The target is an acyl carrier protein from Flavobacteriaceae.

Target sequence: MPEKNIQEIIQASFTKILGHDDFELKNETTAKDIDGWDSITHMMIINDIEEKLGIKFKLMDLMGLKNIEDLNHIISSKLG

Starting nanobody sequence: QVQLVESGGGLVQPGGSLRLSCAASRSLSDFFLTGWYRQAPGKERESVASHLDYLGTEYADSVKGRFTISRDNAKNTVYLQMNSLKPEDTAVYYCTTVDAETNKFSWGQGTQVTVSS

Structure prediction before any mutation:
Amino acid sequence: MPEKNIQEIIQASFTKILGHDDFELKNETTAKDIDGWDSITHMMIINDIEEKLGIKFKLMDLMGLKNIEDLNHIISSKLG
Amino acid sequence: QVQLVESGGGLVQPGGSLRLSCAASRSLSDFFLTGWYRQAPGKERESVASHLDYLGTEYADSVKGRFTISRDNAKNTVYLQMNSLKPEDTAVYYCTTVDAETNKFSWGQGTQVTVSS
């Protein structure tokens, strides 16, 4: 799957779960940068991405997830 | 699949305290997130307190210093201790969990907390 399509899906999941689009998903973007991104909404976003892409994040994937760059890498690796 | 049953809500005066309980039908070790969110009439749901195994405990700014999340693994129960309650804490409080194996959310039916004179 093209990386541009993955980013669009991530953007949609964040917008859906957070209820706003006042953010930018740069590689270095973290939870501190986005209003409403907390531990509960974090897992809601992850679950939404799993449903949209048919993938599953394991605990070790989630433990290593610090920013959007990490999220993209994990998703890409699971899609092959 | 898990069932979550909240209890401990009620009517309390400003400045009072309540302890909410959330009894789970399975071991709490099955979840890597346990938490509480609330919804006031006519408002959006908001996160209150959570424990996520790999990030730790988090509180909404509006409750920080007043609310404490905890758990009793032997009773499969998550708690929310709410101190120094304010009228703006009035809401239905929901327990939530995330299954460590499936990443799926479960929510309870909610318990009403009303803070009023």
């Amino acid at each position: 799957m093209p990386e541009k399509n993955i980013q669009e899906i991530i953007q949609a999941s964040f917008t859906k779960i957070l209820g706003h689009d006042d953010f930018e998903l740069k590689n270095e973007t973290t939870a501190k940068d986005i209003d409403g991104w907390d531990s509960i909404t974090h897992m809601m976003i992850i679950n939404d991405i799993e449903e949209k892409l048919g993938i599953k994040f394991k605990l070790m994937d989630l433990m290593g997830l610090k920013n959007i760059e990490d999220l993209n890498h994990i998703i890409s690796s699971k899609l092959g | 699949q898990v069932q979550l049953v909240e209890s401990g809500g009620g009517l309390v005066q400003p400045g009072g305290s309540l302890r909410l309980s959330c009894a789970a039908s399975r071991s709490l070790s099955d979840f890597f997130l346990t938490g509480w969110y609330r919804q006031a009439p006519g408002k959006e749901r908001e996160s209150v307190a959570s424990h996520l195994d790999y990030l730790g405990t988090e509180y909404a700014d509006s409750v920080k210093g007043r609310f404490t999340i905890s758990r009793d693994n032997a009773k499969n129960t998550v708690y929310l201790q709410m101190n120094s309650l304010k009228p703006e804490d009035t809401a239905v409080y929901y327990c939530t969990t995330v299954d460590a194996e499936t990443n799926k959310f479960s929510w309870g039916q909610g318990t009403q907390v009303t803070v009023s004179s």

Every structure here is a prediction, and every shift in binding is computed from those structures rather than measured.

The first mutant makes two changes in the nanobody's CDR3 loop, Thr96→Ser and Asn103→Tyr, and computed binding drops sharply. In the starting design, Thr96 grazes the target's Ile40, while Asn103 hydrogen-bonds with the target's Asn47, Glu50 and Phe57 backbone. The mutant cannot be placed reliably on the target, so there are no new contacts to inspect, and neither change can be singled out.

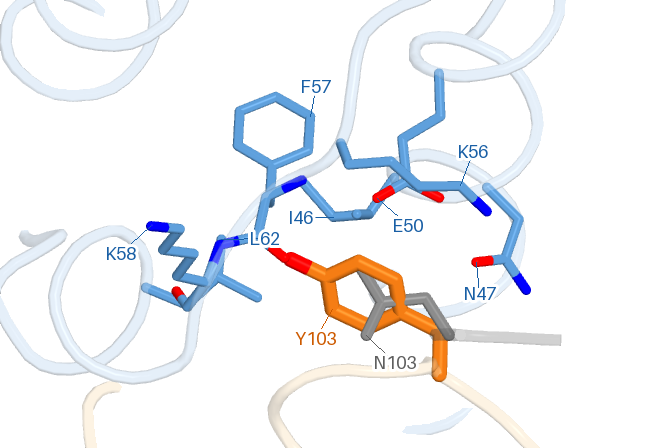
Asn103→Tyr, with the old side chain in gray, the new one in orange, and target residues including Asn47, Glu50 and Phe57 in blue. The close-ups each come from a single predicted structure, whose polar contacts are dashed; the text goes by what most predictions agree on, which may be fewer bonds.

Back on the starting design, Thr96→Leu alone makes the modelled interaction much stronger. Leucine rests against the target's Ile40, which threonine hardly reaches, and a longer, fully nonpolar side chain is a natural partner for isoleucine. The binder's framework Tyr37 also comes into contact with target Ile40 and Met44, although binder Tyr54 loses its hydrogen bond to target His42. Better burial of Ile40 probably explains the gain. This becomes the running best.

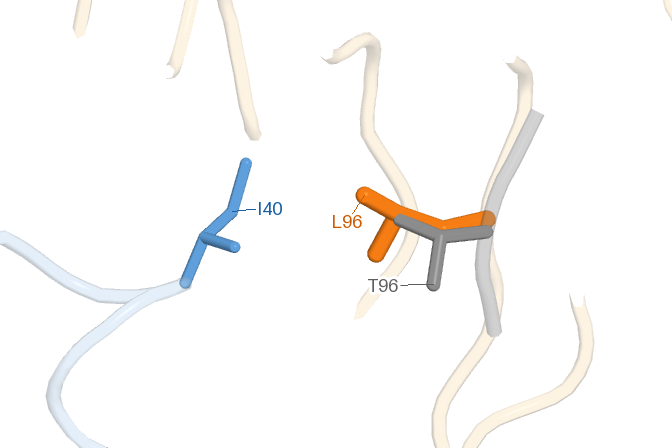
Thr96→Leu beside the target's Ile40.

With Leu55→Trp in CDR2 and Ala100→Ser in CDR3, computed binding goes up. Leu55 has no consistent partner, whereas tryptophan's broad ring lies against the target's Ala31, Ser39 and His42. Ser100 only brushes target Leu59. The added surface makes tryptophan the likelier contributor, though the changes are not tested separately. Both carry forward.

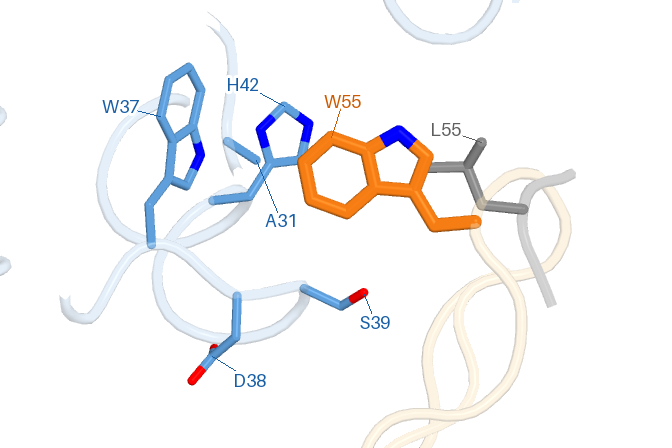
Leu55→Trp with the target's Ala31, Trp37, Asp38, Ser39 and His42.

Pairing Leu52→Gln with Glu58→Tyr, both in CDR2, gives a mutant that ranks far lower than the running best. Glutamine loses leucine's contact with the target's Ser39. Tyrosine touches and hydrogen-bonds to target Asp38, but gives up glutamate's hydrogen bonds to the side chain and backbone of target Ser39. Both changes loosen the hold on the same serine, and the new contacts apparently cannot compensate.

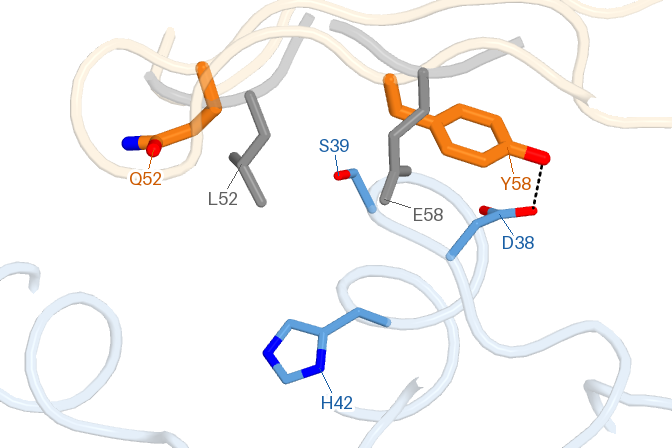
Glu58→Tyr and Leu52→Gln near the target's Asp38, Ser39 and His42.

Next come Asn103→Leu and Lys104→Arg in CDR3, and the modelled interaction gets much weaker. Leucine trades asparagine's side-chain hydrogen bonds for contact with the target's Phe57, Lys58, Leu59 and Leu62. Arginine hydrogen-bonds to target Asn47, which lysine only skims, and forms a salt bridge with target Glu50. That looks attractive locally, but the binder's Phe32 and Tyr54 both leave target Leu62, and its Leu33 leaves target Met43. Those losses may outweigh the gains.

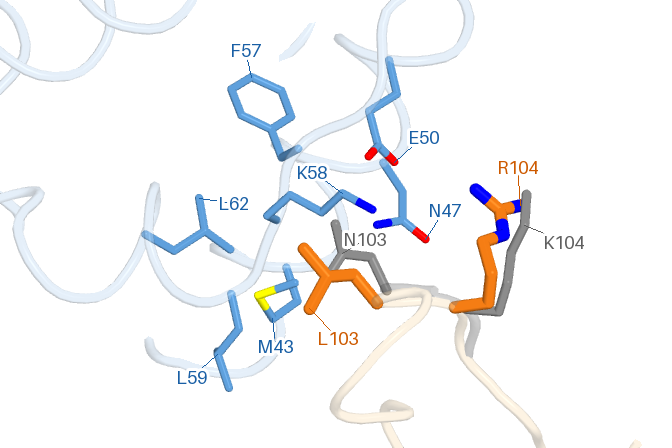
Asn103→Leu and Lys104→Arg among target residues including Asn47, Glu50, Phe57 and Leu62.

Combining Tyr54→Phe in CDR2 with the same Asn103→Leu and Lys104→Arg sends computed binding down relative to the running best. Phe54 keeps tyrosine's contact with the target's Met63 but not with its Leu62. Arg104 now sits near target Lys56, where the positive charges could repel. Leu103 again lies along target Phe57 to Leu59, and again the binder's Phe32 and Leu33 lose contacts.

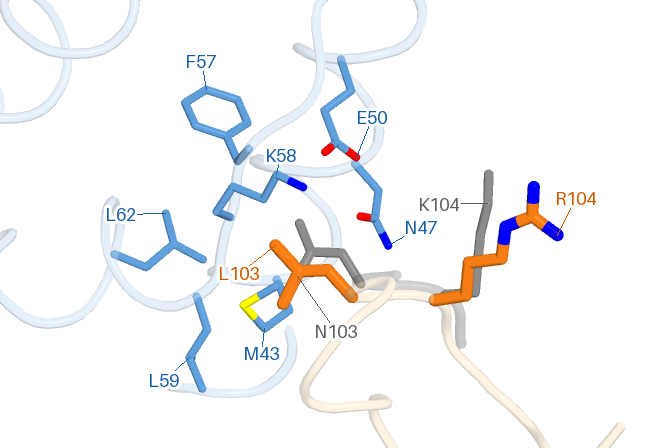
Asn103→Leu and Lys104→Arg with target residues including Met43, Phe57, Lys58 and Leu59.

On its own, Asn103→Leu ranks lower. The backbone hydrogen bond to the target's Asn47 survives, but leucine cannot make asparagine's side-chain bonds to target Glu50 and Phe57. It reaches target Leu59 and Leu62 instead, while binder Phe32 and Tyr54 lose Leu62 and binder Leu33 loses target Met43. One reading is that, with these neighbours, leucine competes for surface the binder already covers.

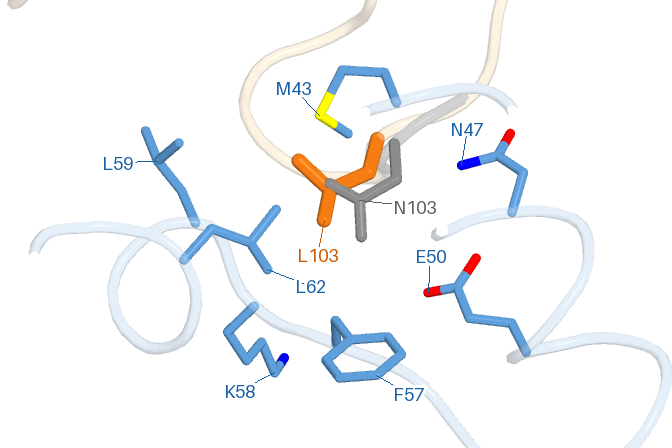
Asn103→Leu facing target residues including Met43, Asn47, Glu50 and Leu62.

The CDR2 changes Ser50→Phe and Tyr54→Glu weaken the modelled interaction greatly. In the running best, little Ser50 sits against the target's Ile40, and Tyr54 covers the target's Leu62 and Met63. No trustworthy complex emerges for the mutant. A bulky ring in a tight space and a charge on a greasy patch are both plausible problems, but contacts cannot confirm either.

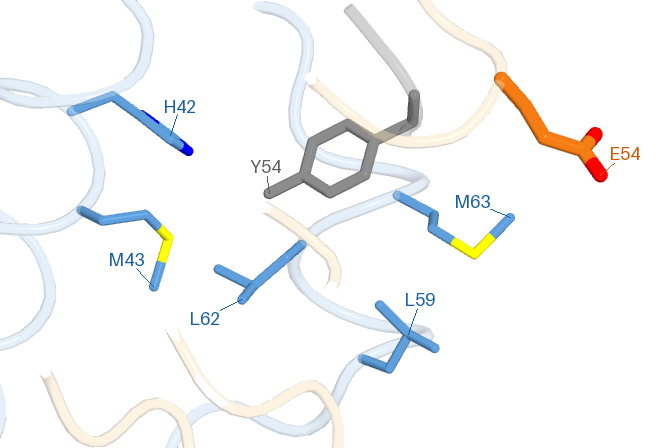
Tyr54→Glu, overlaid on the earlier design's pose, near target residues including Leu59, Leu62 and Met63.

When Phe32→Val in CDR1 accompanies Asn103→Leu, computed binding goes up. Phe32 spans the target's Met43, Leu59 and Leu62, while valine touches only Leu59. Leu103 covers target Met43, Phe57, Lys58 and Leu62, and this time the binder's Leu33 and Tyr54 keep their contacts, though its Glu101 loses a backbone hydrogen bond to target Lys56. Since Leu103 alone ranks lower, shrinking residue 32 is what reverses the result, probably by making room for the leucine. The pair joins the running best.

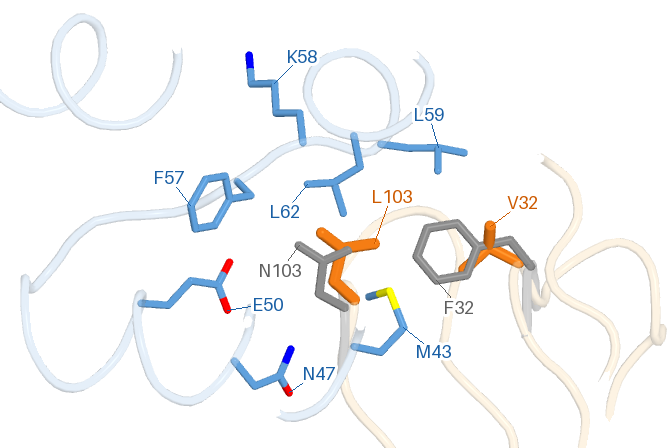
Asn103→Leu and Phe32→Val with target residues including Met43, Phe57, Leu59 and Leu62.

A mutant carrying Leu52→Ile and Leu96→Val ranks far lower. Isoleucine keeps the target's Ser39 but loses its Met43, and valine still touches target Ile40. Elsewhere, binder Leu33 slips off target Met43, binder Trp55 leaves target Ala31, and binder Tyr54 loses a hydrogen bond to target His42 that the running best has regained. Both replacements branch close to the backbone, so shape may matter here as well as greasiness.

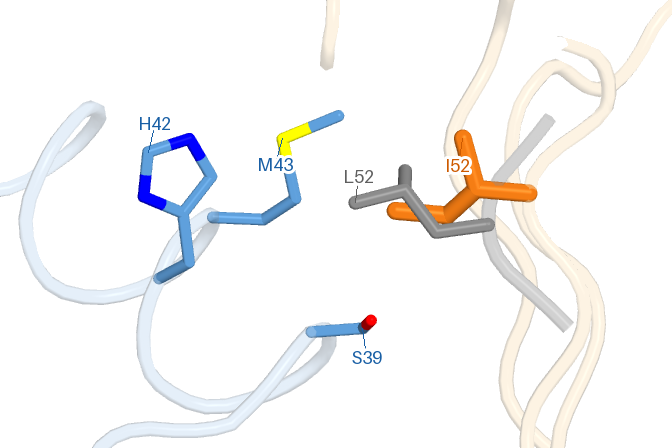
Leu52→Ile beside the target's Ser39, His42 and Met43.

Making Val32→Ile, Leu96→Glu and Leu103→Val together sends computed binding steeply down. The original residues all meet nonpolar parts of the target, including Leu59, Ile40 and Met43 respectively. The mutant's predicted placement is too uncertain to interpret. Putting a carboxylate beside target Ile40 is a reasonable suspect, but the other changes could contribute.

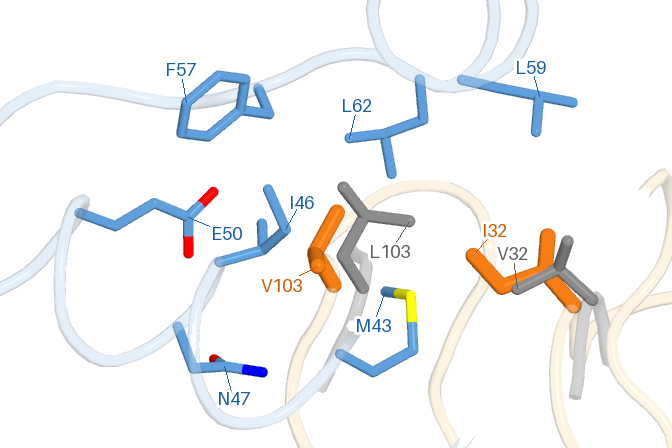
Leu103→Val and Val32→Ile near target residues including Met43, Phe57, Leu59 and Leu62.

Lys104→Arg by itself leaves the modelled interaction essentially unchanged. Lysine makes only glancing contact with the target's Asn47, and arginine ends up near the similarly charged target Lys56, with no salt bridge to show for it. This position seems peripheral in the current design, and the running best keeps its lysine.

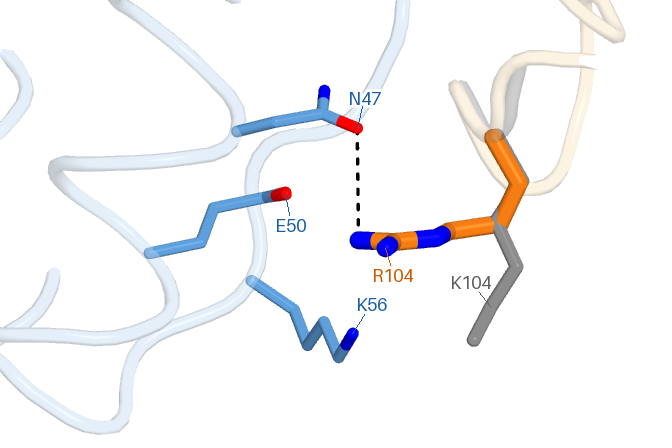
Lys104→Arg with the target's Asn47, Glu50 and Lys56.

The combination of Leu52→His, Leu96→Tyr and Thr102→Asp ranks much lower. Beforehand, Leu52 touches the target's Ser39 and Met43, Leu96 meets target Ile40, and the backbone of CDR3's Thr102 hydrogen-bonds to target Lys56. The mutant has no dependable bound structure, so the cause stays open. Tyrosine may be too large for its space, or histidine too polar for its surroundings.

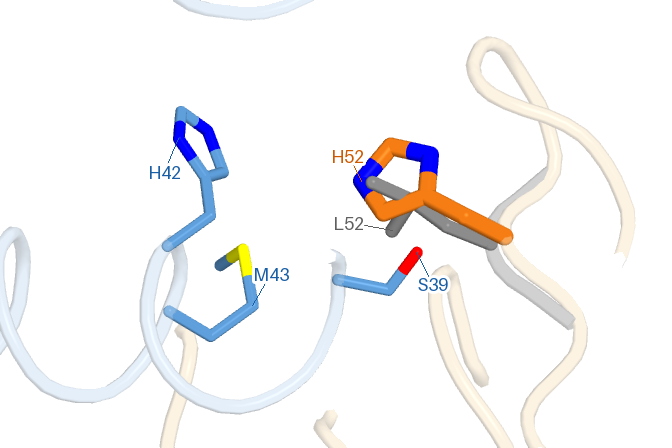
Leu52→His near the target's Ser39, His42 and Met43.

After Val32→Leu and Tyr54→Glu, computed binding falls a long way. Leu32 keeps the target's Leu59 and adds its Met43. Glu54 retains only target Met63, giving up tyrosine's contacts with target Leu59 and Leu62 and its hydrogen bond to target His42. Replacing a ring with a charge on this hydrophobic patch is the likelier cost, though a larger residue 32 might also crowd the binder's Leu103.

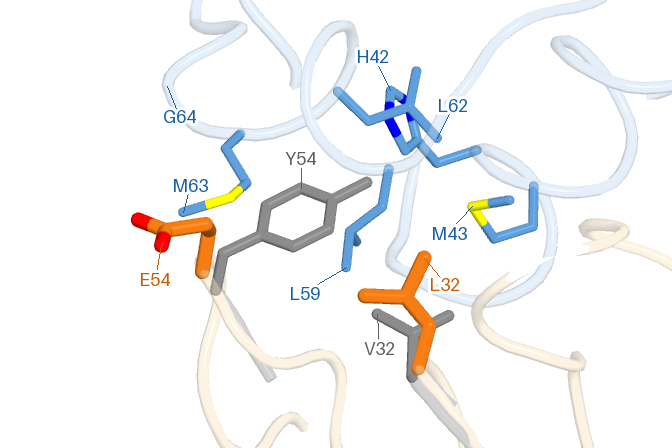
Tyr54→Glu and Val32→Leu with target residues including His42, Met43, Leu59, Leu62 and Met63.

With Tyr54→Ile and Glu58→Asp, the modelled interaction gets weaker. Aspartate preserves the hydrogen bonds to the target's Ser39 and also touches target Asp38, bringing like charges together. Isoleucine stays on target Leu62 and Met63 but misses Leu59 and His42. It suits the patch chemically, yet may lack the reach of an aromatic ring.

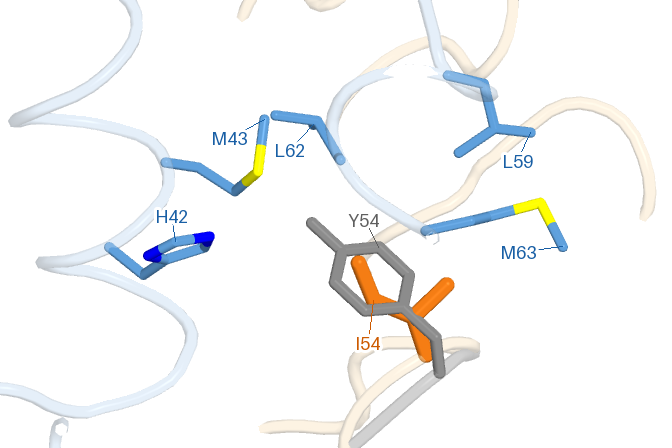
Tyr54→Ile facing target residues including His42, Leu59, Leu62 and Met63.

The single CDR3 change Val98→Asp drives computed binding far down. Aspartate still lies against the target's Met43, but a methionine side chain offers little to replace the water that a charged group must shed. The disturbance seems to spread: binder Leu103 loses target Met43, and binder Tyr37 loses target Ile40 and Met44. Extra contact between binder Trp55 and target Trp37 and Asp38 does not rescue it.

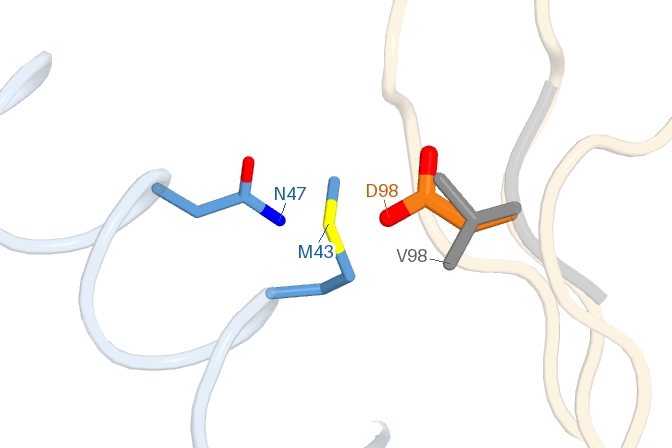
Val98→Asp beside the target's Met43 and Asn47.

A mutant with Thr34→Tyr in CDR1, plus Leu52→Phe and Tyr54→Phe, ranks higher. Phe52 keeps the target's Ser39 and Met43 and adds its His42. Phe54 cannot hydrogen-bond to that histidine but still covers target Leu59, Leu62 and Met63, and binder Trp55 extends onto target Trp37 and Asp38. Residue 34 has no lasting target contact in either form. Fuller packing by Phe52 is a plausible explanation, though no mutant isolates it. All three changes enter the running best.

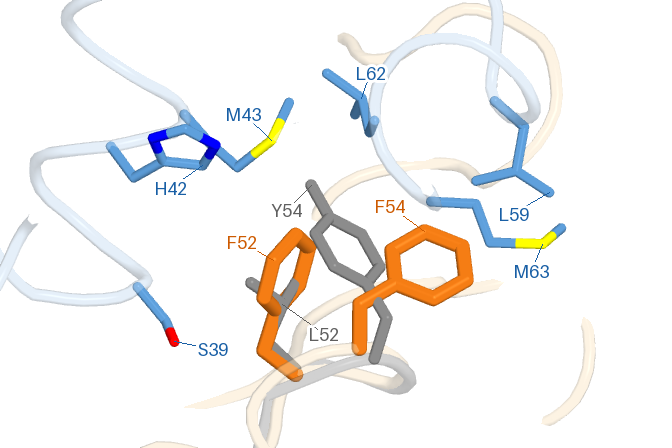
Tyr54→Phe and Leu52→Phe with the target's Ser39, His42, Met43, Leu59, Leu62 and Met63.

Introducing Phe52→Gln and Ser100→Leu makes the modelled interaction far weaker. Glutamine hardly reaches the target's Ser39 and abandons its His42 and Met43. Leu100 settles against target Leu59, but binder Phe54 loses that residue and target Leu62, while binder Leu33 loses target Met43. Both mutants with Gln52 fare badly, which suggests this spot needs a substantial nonpolar side chain.

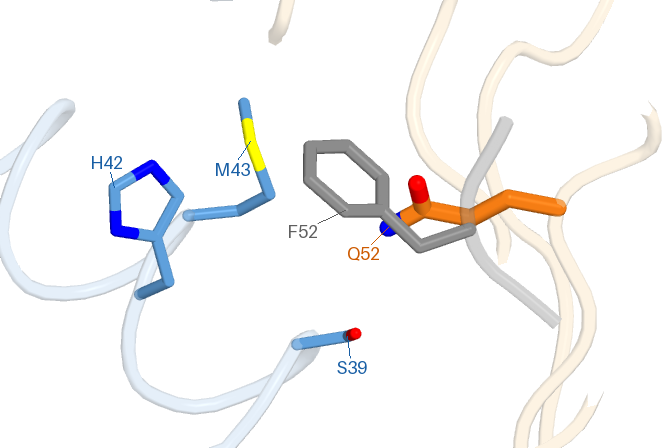
Phe52→Gln near the target's Ser39, His42 and Met43.

With Ser50→Asp in CDR2 and Phe105→Met in CDR3, computed binding goes down heavily. Asp50 still touches the target's Ile40 but places a negative charge close to target Asp38. Met105 keeps target Met43 and Met44 while losing phenylalanine's contact with target Asn47, and binder Leu33 comes off Met43. Charge repulsion and thinner packing could both be at work.

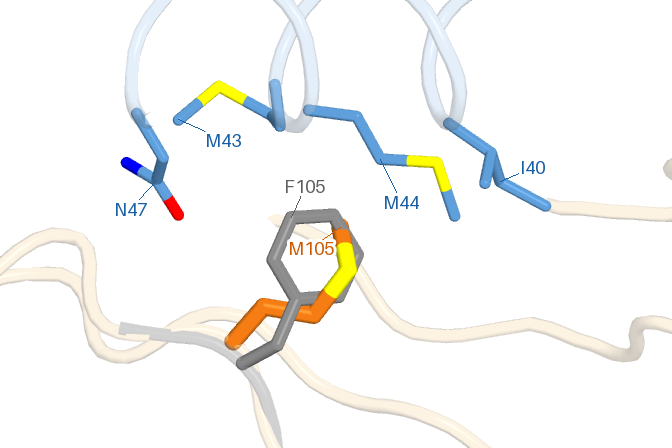
Phe105→Met with the target's Ile40, Met43, Met44 and Asn47.

The best design overall carries Phe32→Val, Thr34→Tyr, Leu52→Phe, Tyr54→Phe, Leu55→Trp, Thr96→Leu, Ala100→Ser and Asn103→Leu. It ranks far higher than the starting nanobody, and its interface is predicted with confidence.

Final sequence: QVQLVESGGGLVQPGGSLRLSCAASRSLSDFVLYGWYRQAPGKERESVASHFDFWGTEYADSVKGRFTISRDNAKNTVYLQMNSLKPEDTAVYYCLTVDSETLKFSWGQGTQVTVSS

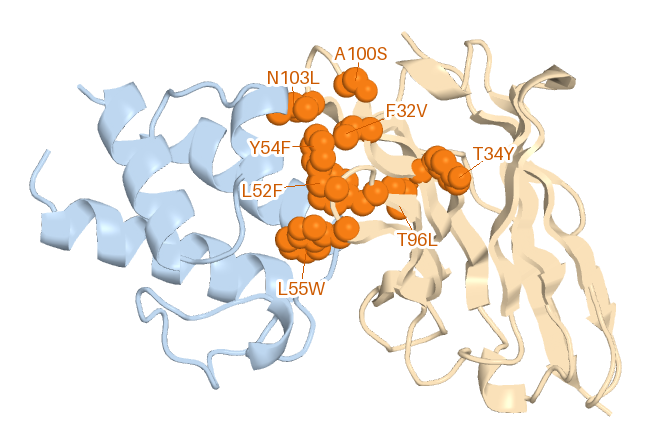
The whole final complex, with the target in pale blue, the binder in pale orange, and side chains that differ from the start as orange spheres.

Against this target, the predictions favor broad, well-fitted hydrophobic coverage of two helical patches. Around the target's Ile40, Met43 and Met44, that means leucine at binder position 96, the clearest single gain, supported by the binder's Leu33, Tyr37, Val98, Phe105 and Trp107. Around the target's Leu59, Leu62 and Met63, they favor an aromatic ring at binder position 54, and leucine at 103 when paired with the small valine at 32.

Near the target's Ser39 and His42, the top-ranked design uses the large rings of binder Phe52 and Trp55. It also keeps polar anchors, with binder Glu58 hydrogen-bonding to target Ser39 and binder Ser47 to target Asp38, and it leaves a small serine at binder position 50.

The main thing the predictions disfavor is negative charge against the nonpolar surface. That is shown directly at binder position 98 and suggested by combined changes at 50, 54 and 96. Polar replacements at 52 also look best avoided, as does any change that gains contacts of its own by displacing neighbours from the target's Met43 and Leu62.